Mutating a nanobody against an MqsR family toxin

The target is a type II toxin-antitoxin system MqsR family toxin from Burkholderiales: MAQPHGFKAVRAAVVAALLEGTYQHEARRHVDVKNLLATGEVSAVDLADLLRRSDGAGYTRSPLHGGLNIDCHILRASGWYVKFYFIDPVTIFISVHR

The starting binder is a 120-residue nanobody: EVQLVESGGGLVQPGGSLTLSCAASGSIRFVVNMAWYRQAPGKKRELVAEILFNGDIDYMDSVKGRFTISRDNAKNSVYLQMNSLRAEDTAVYYCAARILTRRGRQEDHWGQGTLVTVSS

Structure prediction before any mutation:
């Protein structure tokens, strides 16, 4: 699948991944993980609802390493910080916290 | 059929430096993160440093300021620059990588280890 481009496409893709369960996590090995989706402290449905209501003001992107033309996406919404990237067919979360 | 191969270990005097290298090869779709572990005789293996795909880094406390982890994604490689080495850094150092396979699963892989001896 092609990488989504732009805030609305990225939001739609990550919301779909949350609702469909097509996501995984990049867990840190050494420190406490700031990924409250992975710990279960926020549900995928609740997070999808938060992100669905976000506007583009809190969206940033940057290239990731690896030569795969993959971006890292950050959505800031309702006090939440959500960082992830897309590797077809999965979405991989790095951070989900306040 | 993913292989991790470490190199760069050896004998060095206290206060010296070494650079460890590790390259991942084989059926790799994507290297999620890479890390260095070490194990001294009679001790448990411990995480020394890790580097995530986005570049986030973490170090164990005793090596902060002395060791630097980096990765080269074009070569699927990770490096550990070790400076100001001490006798307590003597250990077998293992490269670890979490690989997203073409089957869509994340798998942990380990290298065979490279010995670092810090001794006068």
């Amino acid at each position: 699948m092609a990488q989504p481009h732009g805030f609305k496409a990225v939001r739609a893709a990550v919301v779909a991944a949350l609702l469909e369960g097509t996501y995984q996590h990049e867990a840190r090995r050494h420190v406490d993980v700031k990924n409250l989706l992975a710990t279960g402290e926020v549900s995928a449905v609740d997070l999808a609802d938060l992100l669905r209501r976000s506007d583009g003001a809190g969206y940033t992107r940057s290239p990731l390493h690896g030569g795969l033309n993959i971006d890292c996406h950050i959505l800031r919404a309702s006090g939440w910080y959500v960082k992830f990237y897309f590797i077809d067919p999965v979405t991989i979360f790095i951070s989900v916290h306040r | 059929e993913v292989q991790l191969v470490e190199s760069g270990g050896g004998l060095v005097q206290p206060g010296g430096s070494l650079t460890l290298s590790c390259a991942a090869s084989g059926s790799i779709r994507f290297v999620v993160n890479m890390a260095w572990y070490r194990q001294a005789p009679g001790k448990k293996r411990e995480l020394v440093a890790e580097i995530l795909f986005n570049g986030d880094i973490d170090y164990m406390d005793s090596v902060k300021g002395r060791f630097t982890i980096s990765r080269d994604n074009a070569k699927n490689s990770v490096y550990l620059q070790m400076n100001s080495l001490r006798a307590e850094d003597t250990a077998v150092y293992y490269c670890a990588a979490r690989i997203l396979t073409r089957r869509g699963r994340q798998e942990d892989h380990w290298g065979q280890g490279t010995l670092v001896t810090v001794s006068s």

The site combines a polar target loop, including Glu26, Arg28 and Arg29, with a more hydrophobic surface around Leu64, Tyr85, Ile87 and Ile94. Numbering is sequential along each chain, not by an antibody scheme, and every mutation is in the binder. All structures and binding changes here are computed predictions, not observations.

Step 1 makes p.Asn54Val and p.Gln106Ser. Asn54 in CDR2 rests against target Ile94, while Gln106 in CDR3 hydrogen-bonds to target Gln24 and the His25 backbone. Does the variant retain, exceed or fall short of the starting design's binding?

It is predicted to fall short. Val54 adds contacts with target Leu64 and Tyr85, but Ser106 makes neither hydrogen bond and the binder shifts. Serine may be too short, though either mutation could be responsible.

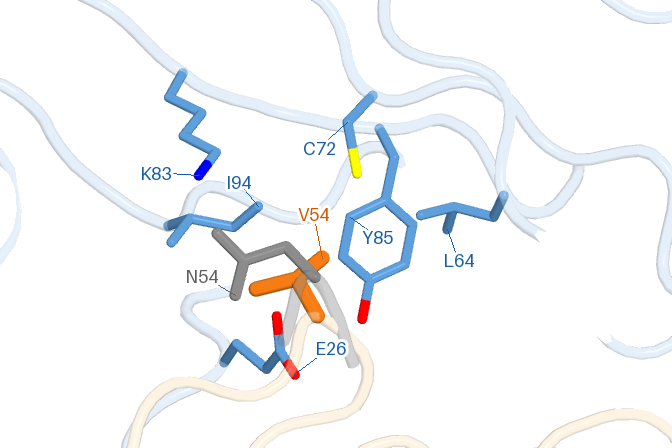
Binder p.Asn54Val, old side chain gray and new orange, is shown with target Leu64, Tyr85 and Ile94 in blue. These views use one predicted model apiece and draw its polar contacts as dashes; the text goes by what most predictions agree on, which may be fewer bonds.

Step 2 pairs p.Arg29Ser in CDR1 with p.Phe53Pro in CDR2. Binder Arg29 hydrogen-bonds to the target Asp88 backbone; Phe53 lies against target Leu64 and Tyr85 and bonds through its backbone to Glu26. Is the variant likely to gain or lose affinity?

It is expected to lose affinity. Both hydrogen bonds disappear, although Pro53 keeps target Leu64 and gains a backbone bond to His65. Proline lacks both an amide hydrogen and an aromatic ring, which plausibly contributes.

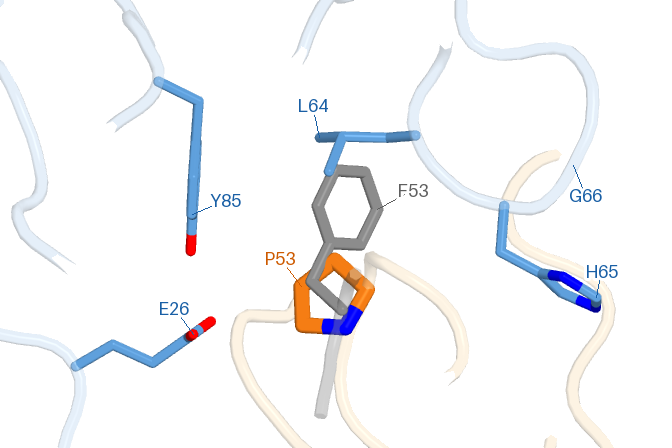
Binder p.Phe53Pro is shown with target Glu26, Leu64, His65 and Tyr85.

Step 3 makes p.Val32Lys in CDR1, where valine leans on target Glu26. Would you expect this to leave the target bound more firmly?

No, far less firmly, in the prediction. No reliable complex emerges, so contacts cannot explain the result. Placing a positive charge near a glutamate is evidently not sufficient in this sequence.

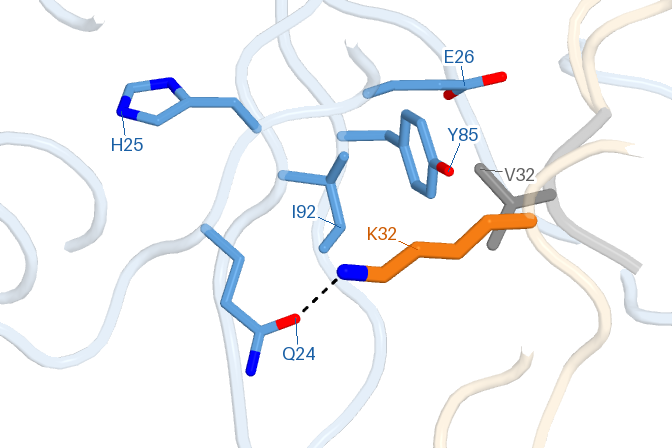
Binder p.Val32Lys is shown with target Gln24, His25, Glu26 and Ile92.

Step 4 makes p.Glu50Gln in CDR2. Glu50 lies along target Arg28 and Arg29 and hydrogen-bonds to the target backbone at Arg29 and His30. What is the net effect on binding?

A net loss is predicted. Gln50 holds on to target Arg29 but gives up Arg28 and the His30 bond. The two side chains are similar in size, so this arginine-bearing loop probably prefers a carboxylate, with its negative charge and two accepting oxygens.

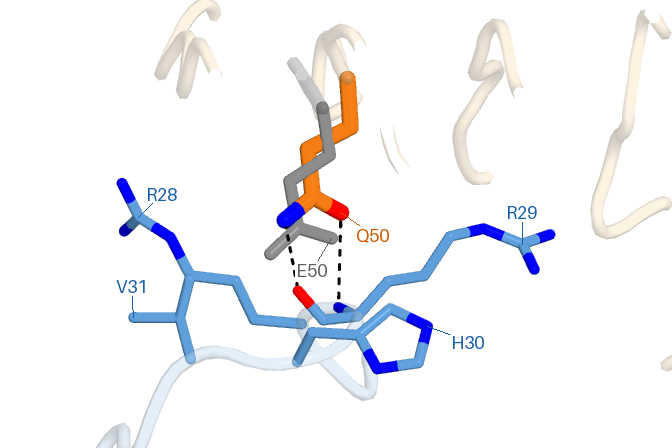
Binder p.Glu50Gln is shown with target Arg28, Arg29 and His30.

Step 5 makes p.Arg98Asp in CDR3, where Arg98 sits near another positive charge, target Arg29. Would swapping in this variant improve our hit?

No, it is a large predicted setback, with no dependable binding arrangement. Reversing the charge might seem to relieve repulsion, but the arginine may have another job, such as supporting the shape of CDR3.

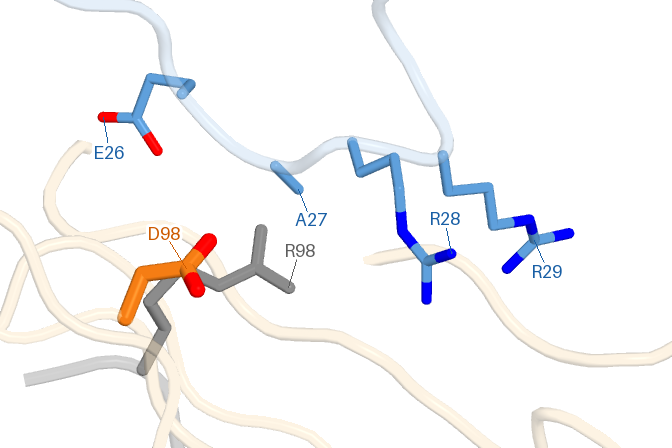
Binder p.Arg98Asp is shown with target Glu26, Arg28 and Arg29.

Step 6 combines p.Asn33Arg and p.Phe53Trp. Asn33 in CDR1 touches target Glu26 and hydrogen-bonds to target Arg29, while Phe53 meets target Glu26, Leu64 and Tyr85. Is the interaction likely to be reinforced?

No, it is predicted to be badly undermined, and the binder cannot be placed with confidence. Both replacements are larger, so crowding is possible, but their effects cannot be separated.

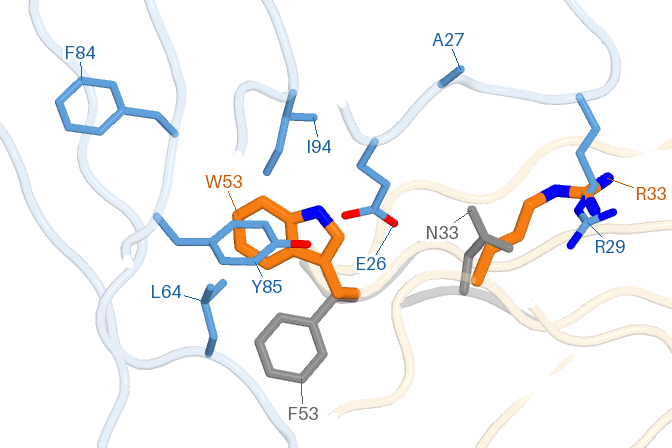
Binder p.Phe53Trp and p.Asn33Arg are overlaid on the earlier design's pose, with target Glu26, Arg29, Leu64 and Tyr85.

Step 7 brings p.Val32Pro and p.Ala35Gly in CDR1 together with p.Asp58Tyr in CDR2. The old residues touch target Glu26, Arg29 and His30, respectively. Does binding match, exceed or fall short of the best design so far?

Predicted binding falls far short, and no trustworthy structure results. Proline restricts a backbone and glycine loosens it, so CDR1 may be distorted, though the bulky tyrosine could also matter.

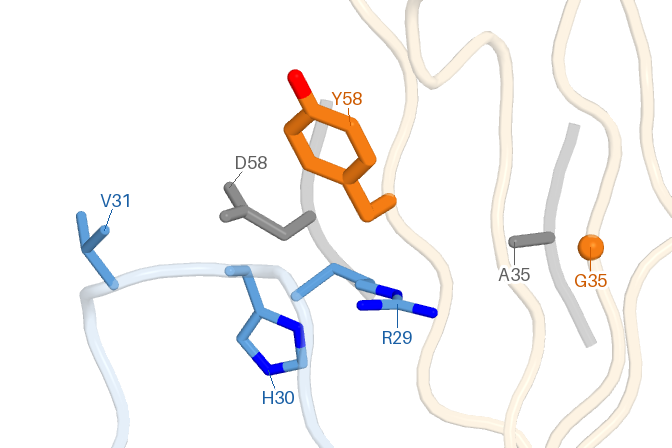
Binder p.Asp58Tyr and p.Ala35Gly are shown with target Arg29, His30 and Val31.

Step 8 makes p.Val32Ile and p.Asp56Asn. Val32 contacts target Glu26, and Asp56 in CDR2 forms salt bridges with target Arg28 and Lys83. Is affinity likely to rise or fall?

It is expected to fall sharply, and the new contacts cannot be established. Neutral asparagine cannot form salt bridges, on which this version of the interface may depend, but isoleucine's extra bulk is also a candidate.

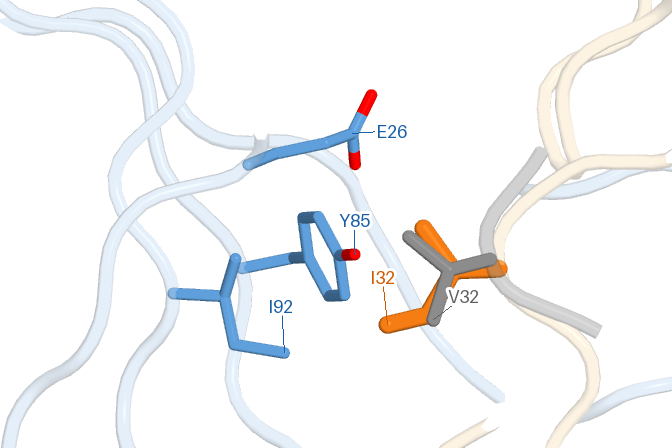
Binder p.Val32Ile is shown with target Glu26, Tyr85 and Ile92.

Step 9 combines p.Arg29Glu, p.Arg98Ser and p.Asp108Tyr. Binder Arg29 bonds to the target Asp88 backbone; in CDR3, Arg98 lies near target Arg29 and Asp108 forms a salt bridge with it. Do you think the target is now held more firmly?

No, less firmly, as modelled. Glu29 and Ser98 make no lasting target contact, and Tyr108 simply rests against target Arg29. The lost salt bridge and an acid placed near target Asp88 may both contribute.

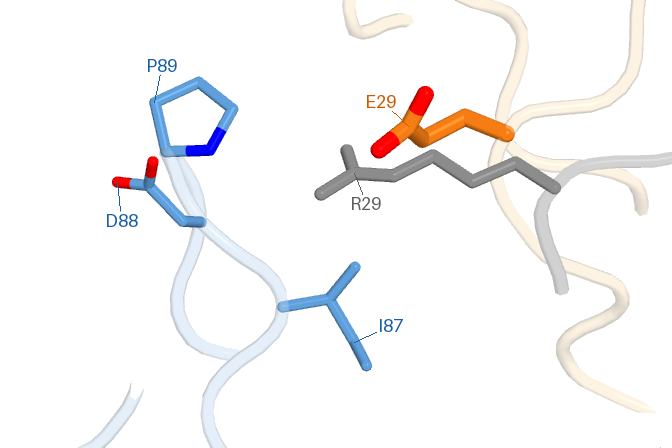
Binder p.Arg29Glu is shown with target Ile87, Asp88 and Pro89.

Step 10 makes p.Ala97Leu at the base of CDR3, where alanine only grazes target Arg29. What is the net effect on binding?

A large net loss is computed, with no well-defined complex. This position usually points into the nanobody's own core, so a larger side chain may disturb the platform beneath the loops.

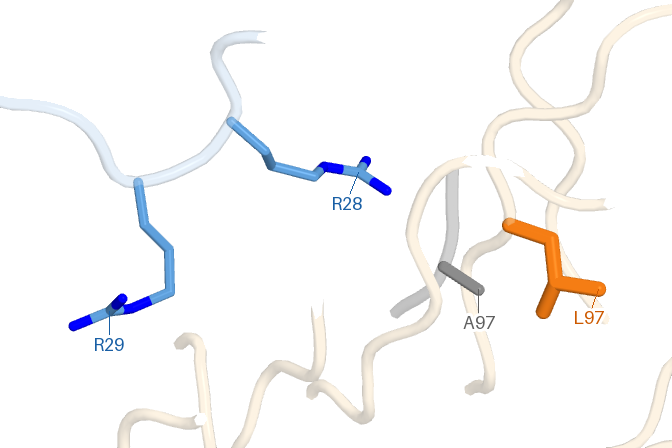
Binder p.Ala97Leu is shown with target Arg28 and Arg29.

Step 11 pairs p.Arg29Leu with p.Ala35Tyr. Binder Arg29 bonds to the target Asp88 backbone, and Ala35 sits against target Arg29. Would this variant improve on the best design so far?

No, the prediction is a large setback, with the binder's position uncertain. Leucine's side chain cannot hydrogen-bond, and tyrosine may fill space that the target arginine needs.

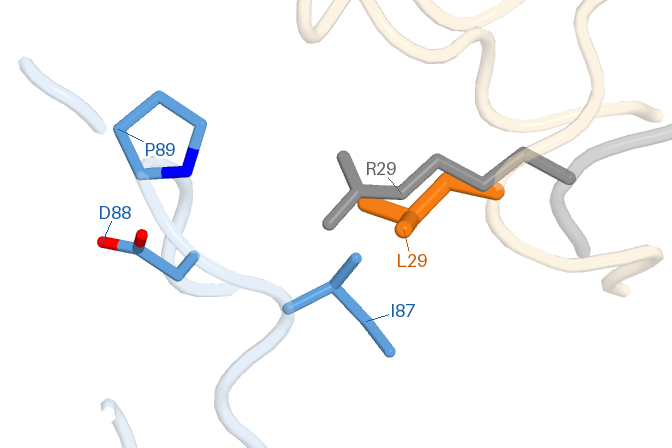
Binder p.Arg29Leu is shown with target Ile87, Asp88 and Pro89.

Step 12 makes p.Asp58Lys and p.Ala97Thr. Asp58 contacts target His30, and Ala97 brushes target Arg29. Are these mutations likely to reinforce the interaction?

No, they are predicted to undermine it severely, leaving no reliable contacts to inspect. Lysine may be repelled by the target's arginines, or branched threonine may fit poorly at position 97.

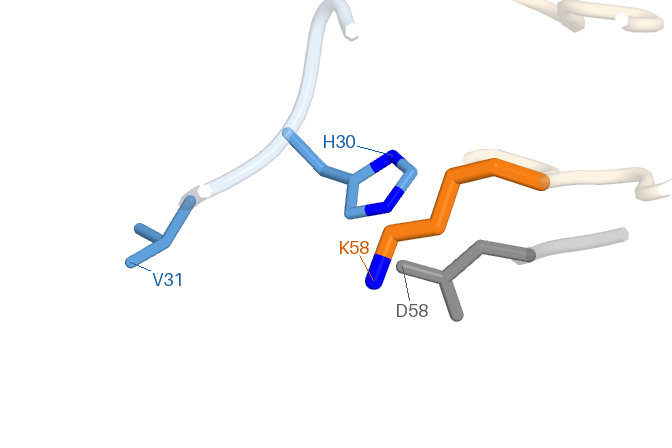
Binder p.Asp58Lys is shown with target His30 and Val31.

Step 13 makes p.Ile57Thr at a CDR2 position that has no consistent contact with the target. Does the variant retain, exceed or fall short of the binding of the best design so far?

It exceeds it in the prediction, and the mutation is carried forward. Thr57 makes no consistent contact either, so the contacts do not explain the gain. An indirect effect on CDR2 is possible.

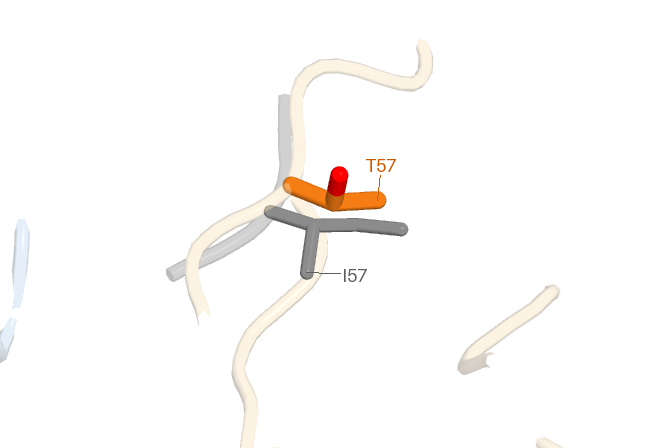
Binder p.Ile57Thr is shown with no target residue close enough to draw.

Step 14 adds p.Ala97Glu and p.Arg98Leu to the Thr57 design. Ala97 just reaches target Arg29, and Arg98 holds a like charge near it. Is the variant likely to gain or lose affinity?

It is expected to lose a great deal, and no credible complex forms. This fits a structural role for the original pair, without showing which mutation costs more.

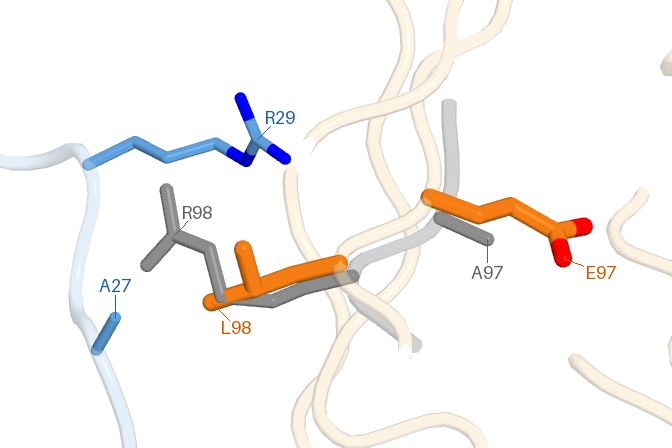
Binder p.Arg98Leu and p.Ala97Glu are shown with target Ala27 and Arg29.

Step 15 makes p.Leu52Gly and p.Asn54Ala in CDR2. In the best design so far, Leu52 contacts target Glu26 and Arg28, and Asn54 contacts target Cys72 and Ile94. Would you expect the target to be bound more firmly?

Yes, more firmly, as modelled, and both mutations are kept. The new residues only skim the target, but binder Asp58 gains a salt bridge with target Arg28, Asp56 reaches target Ile94, and binder Arg29 meets target Ile87. Asn33 and Ala35 lose contacts with target Arg29. Less bulk may let the neighboring residues settle into a better fit.

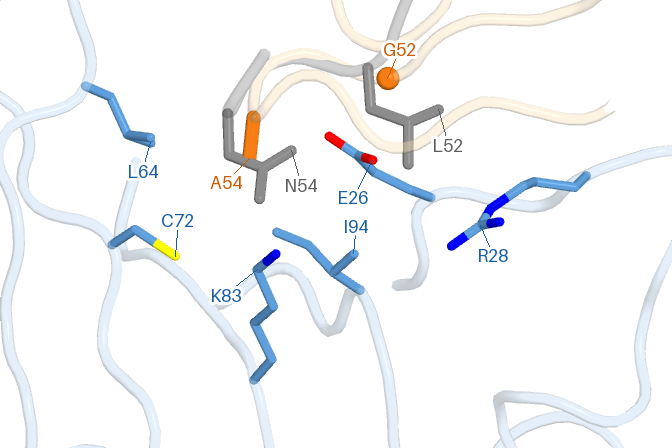
Binder p.Asn54Ala and p.Leu52Gly are shown with target Glu26, Arg28, Cys72 and Ile94.

Step 16 combines p.Val32Ile, p.Asn33Ile and p.Asp56Ser. Val32 touches target Glu26, Asn33 now bonds to the target Ala27 backbone, and Asp56 pairs with target Lys83 while touching Ile94. What is the net effect on binding?

A large net loss is predicted. Ile32 adds target Ile92, Ile33 lies against target Glu26 and Arg28, and Ser56 hydrogen-bonds to that arginine. However, the Ala27 bond and Lys83 salt bridge are gone, as is a bond from binder Asn73 to target His65. A nonpolar residue at 33 may suit this charged loop poorly, though it is not tested alone.

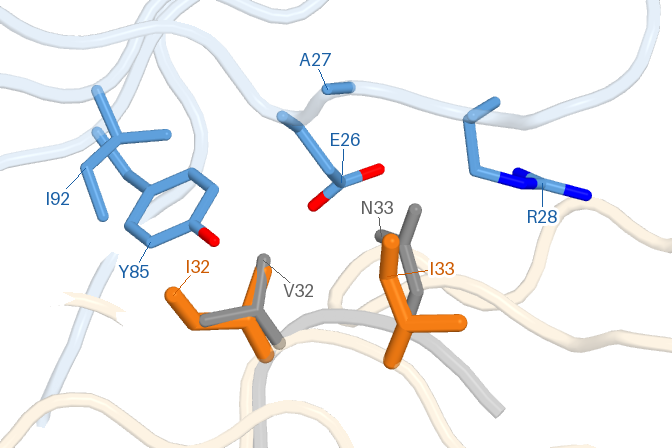
Binder p.Val32Ile and p.Asn33Ile are shown with target Glu26, Ala27, Arg28 and Ile92.

Step 17 combines p.Ile28Val, p.Val32Lys and p.Asp56Asn. Ile28 in CDR1 has no lasting target contact, Val32 touches target Glu26, and Asp56 engages target Lys83 and Ile94. Would swapping in this variant improve our hit?

Yes, it is a predicted improvement, and all three mutations are kept. Lys32 hydrogen-bonds to target Gln24 and the His25 backbone and lies along His25, Glu26 and Ile92. Val28 stays out of contact, Asn56 gives up the salt bridge, and binder Asn33 now bonds to target Arg28 and the Glu26 backbone. Lysine's reach and donor tip seem to suit this spot. Since it fares badly in step 3, it probably depends on the remodelled CDR2 or its companion mutations.

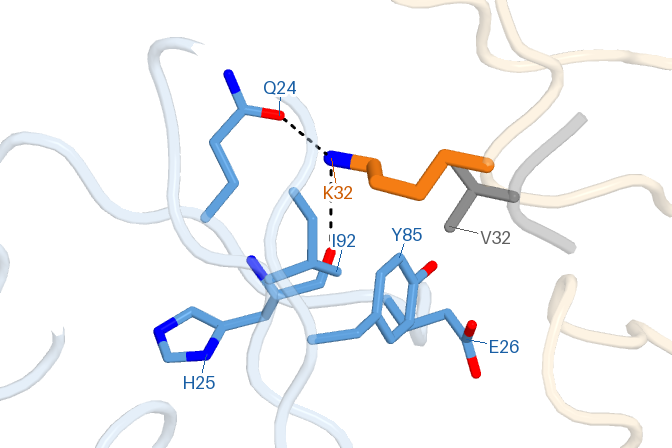
Binder p.Val32Lys is shown with target Gln24, His25, Glu26 and Ile92.

The step 17 design is the best overall, predicted to bind far better than the start: EVQLVESGGGLVQPGGSLTLSCAASGSVRFVKNMAWYRQAPGKKRELVAEIGFAGNTDYMDSVKGRFTISRDNAKNSVYLQMNSLRAEDTAVYYCAARILTRRGRQEDHWGQGTLVTVSS

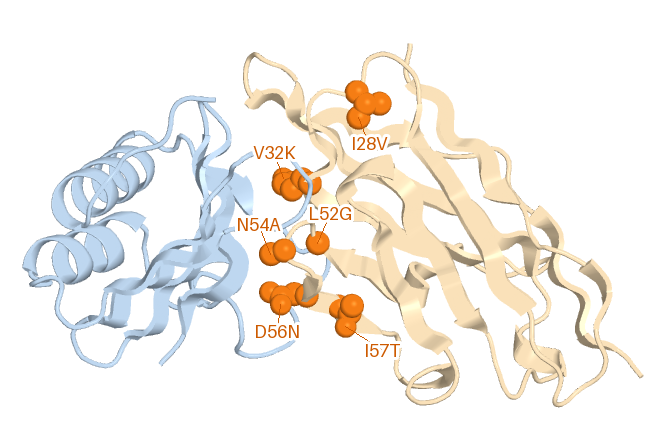
The final complex shows the target in pale blue, the binder in pale orange and the side chains that differ from the start as orange spheres.

The predictions favor a binder that meets the target's polar loop with hydrogen bonds and well-placed acids. Binder Glu50 bonds to the loop backbone, and Asp58 ends up paired with target Arg29. Binder Asn33, Ala35, Tyr37, Leu47 and Arg98 surround target Arg28, having begun around target Arg29. Aromatic Phe30 and Phe53, with Leu100, cover the target's hydrophobic surface, while binder Arg29 reaches the target Asp88 backbone. Of these, Phe30, Tyr37, Leu47 and Leu100 are never varied.

The predictions also favor threonine at binder position 57, small residues at 52 and 54 together, and, in that setting, Lys32 alongside Val28 and Asn56. They argue against neutralizing Glu50, enlarging Ala97 or replacing Arg98 merely because it sits near a like charge. Replacements at 29, 33, 35, 53, 58, 106 and 108 fare poorly too, though they are tried only in combination.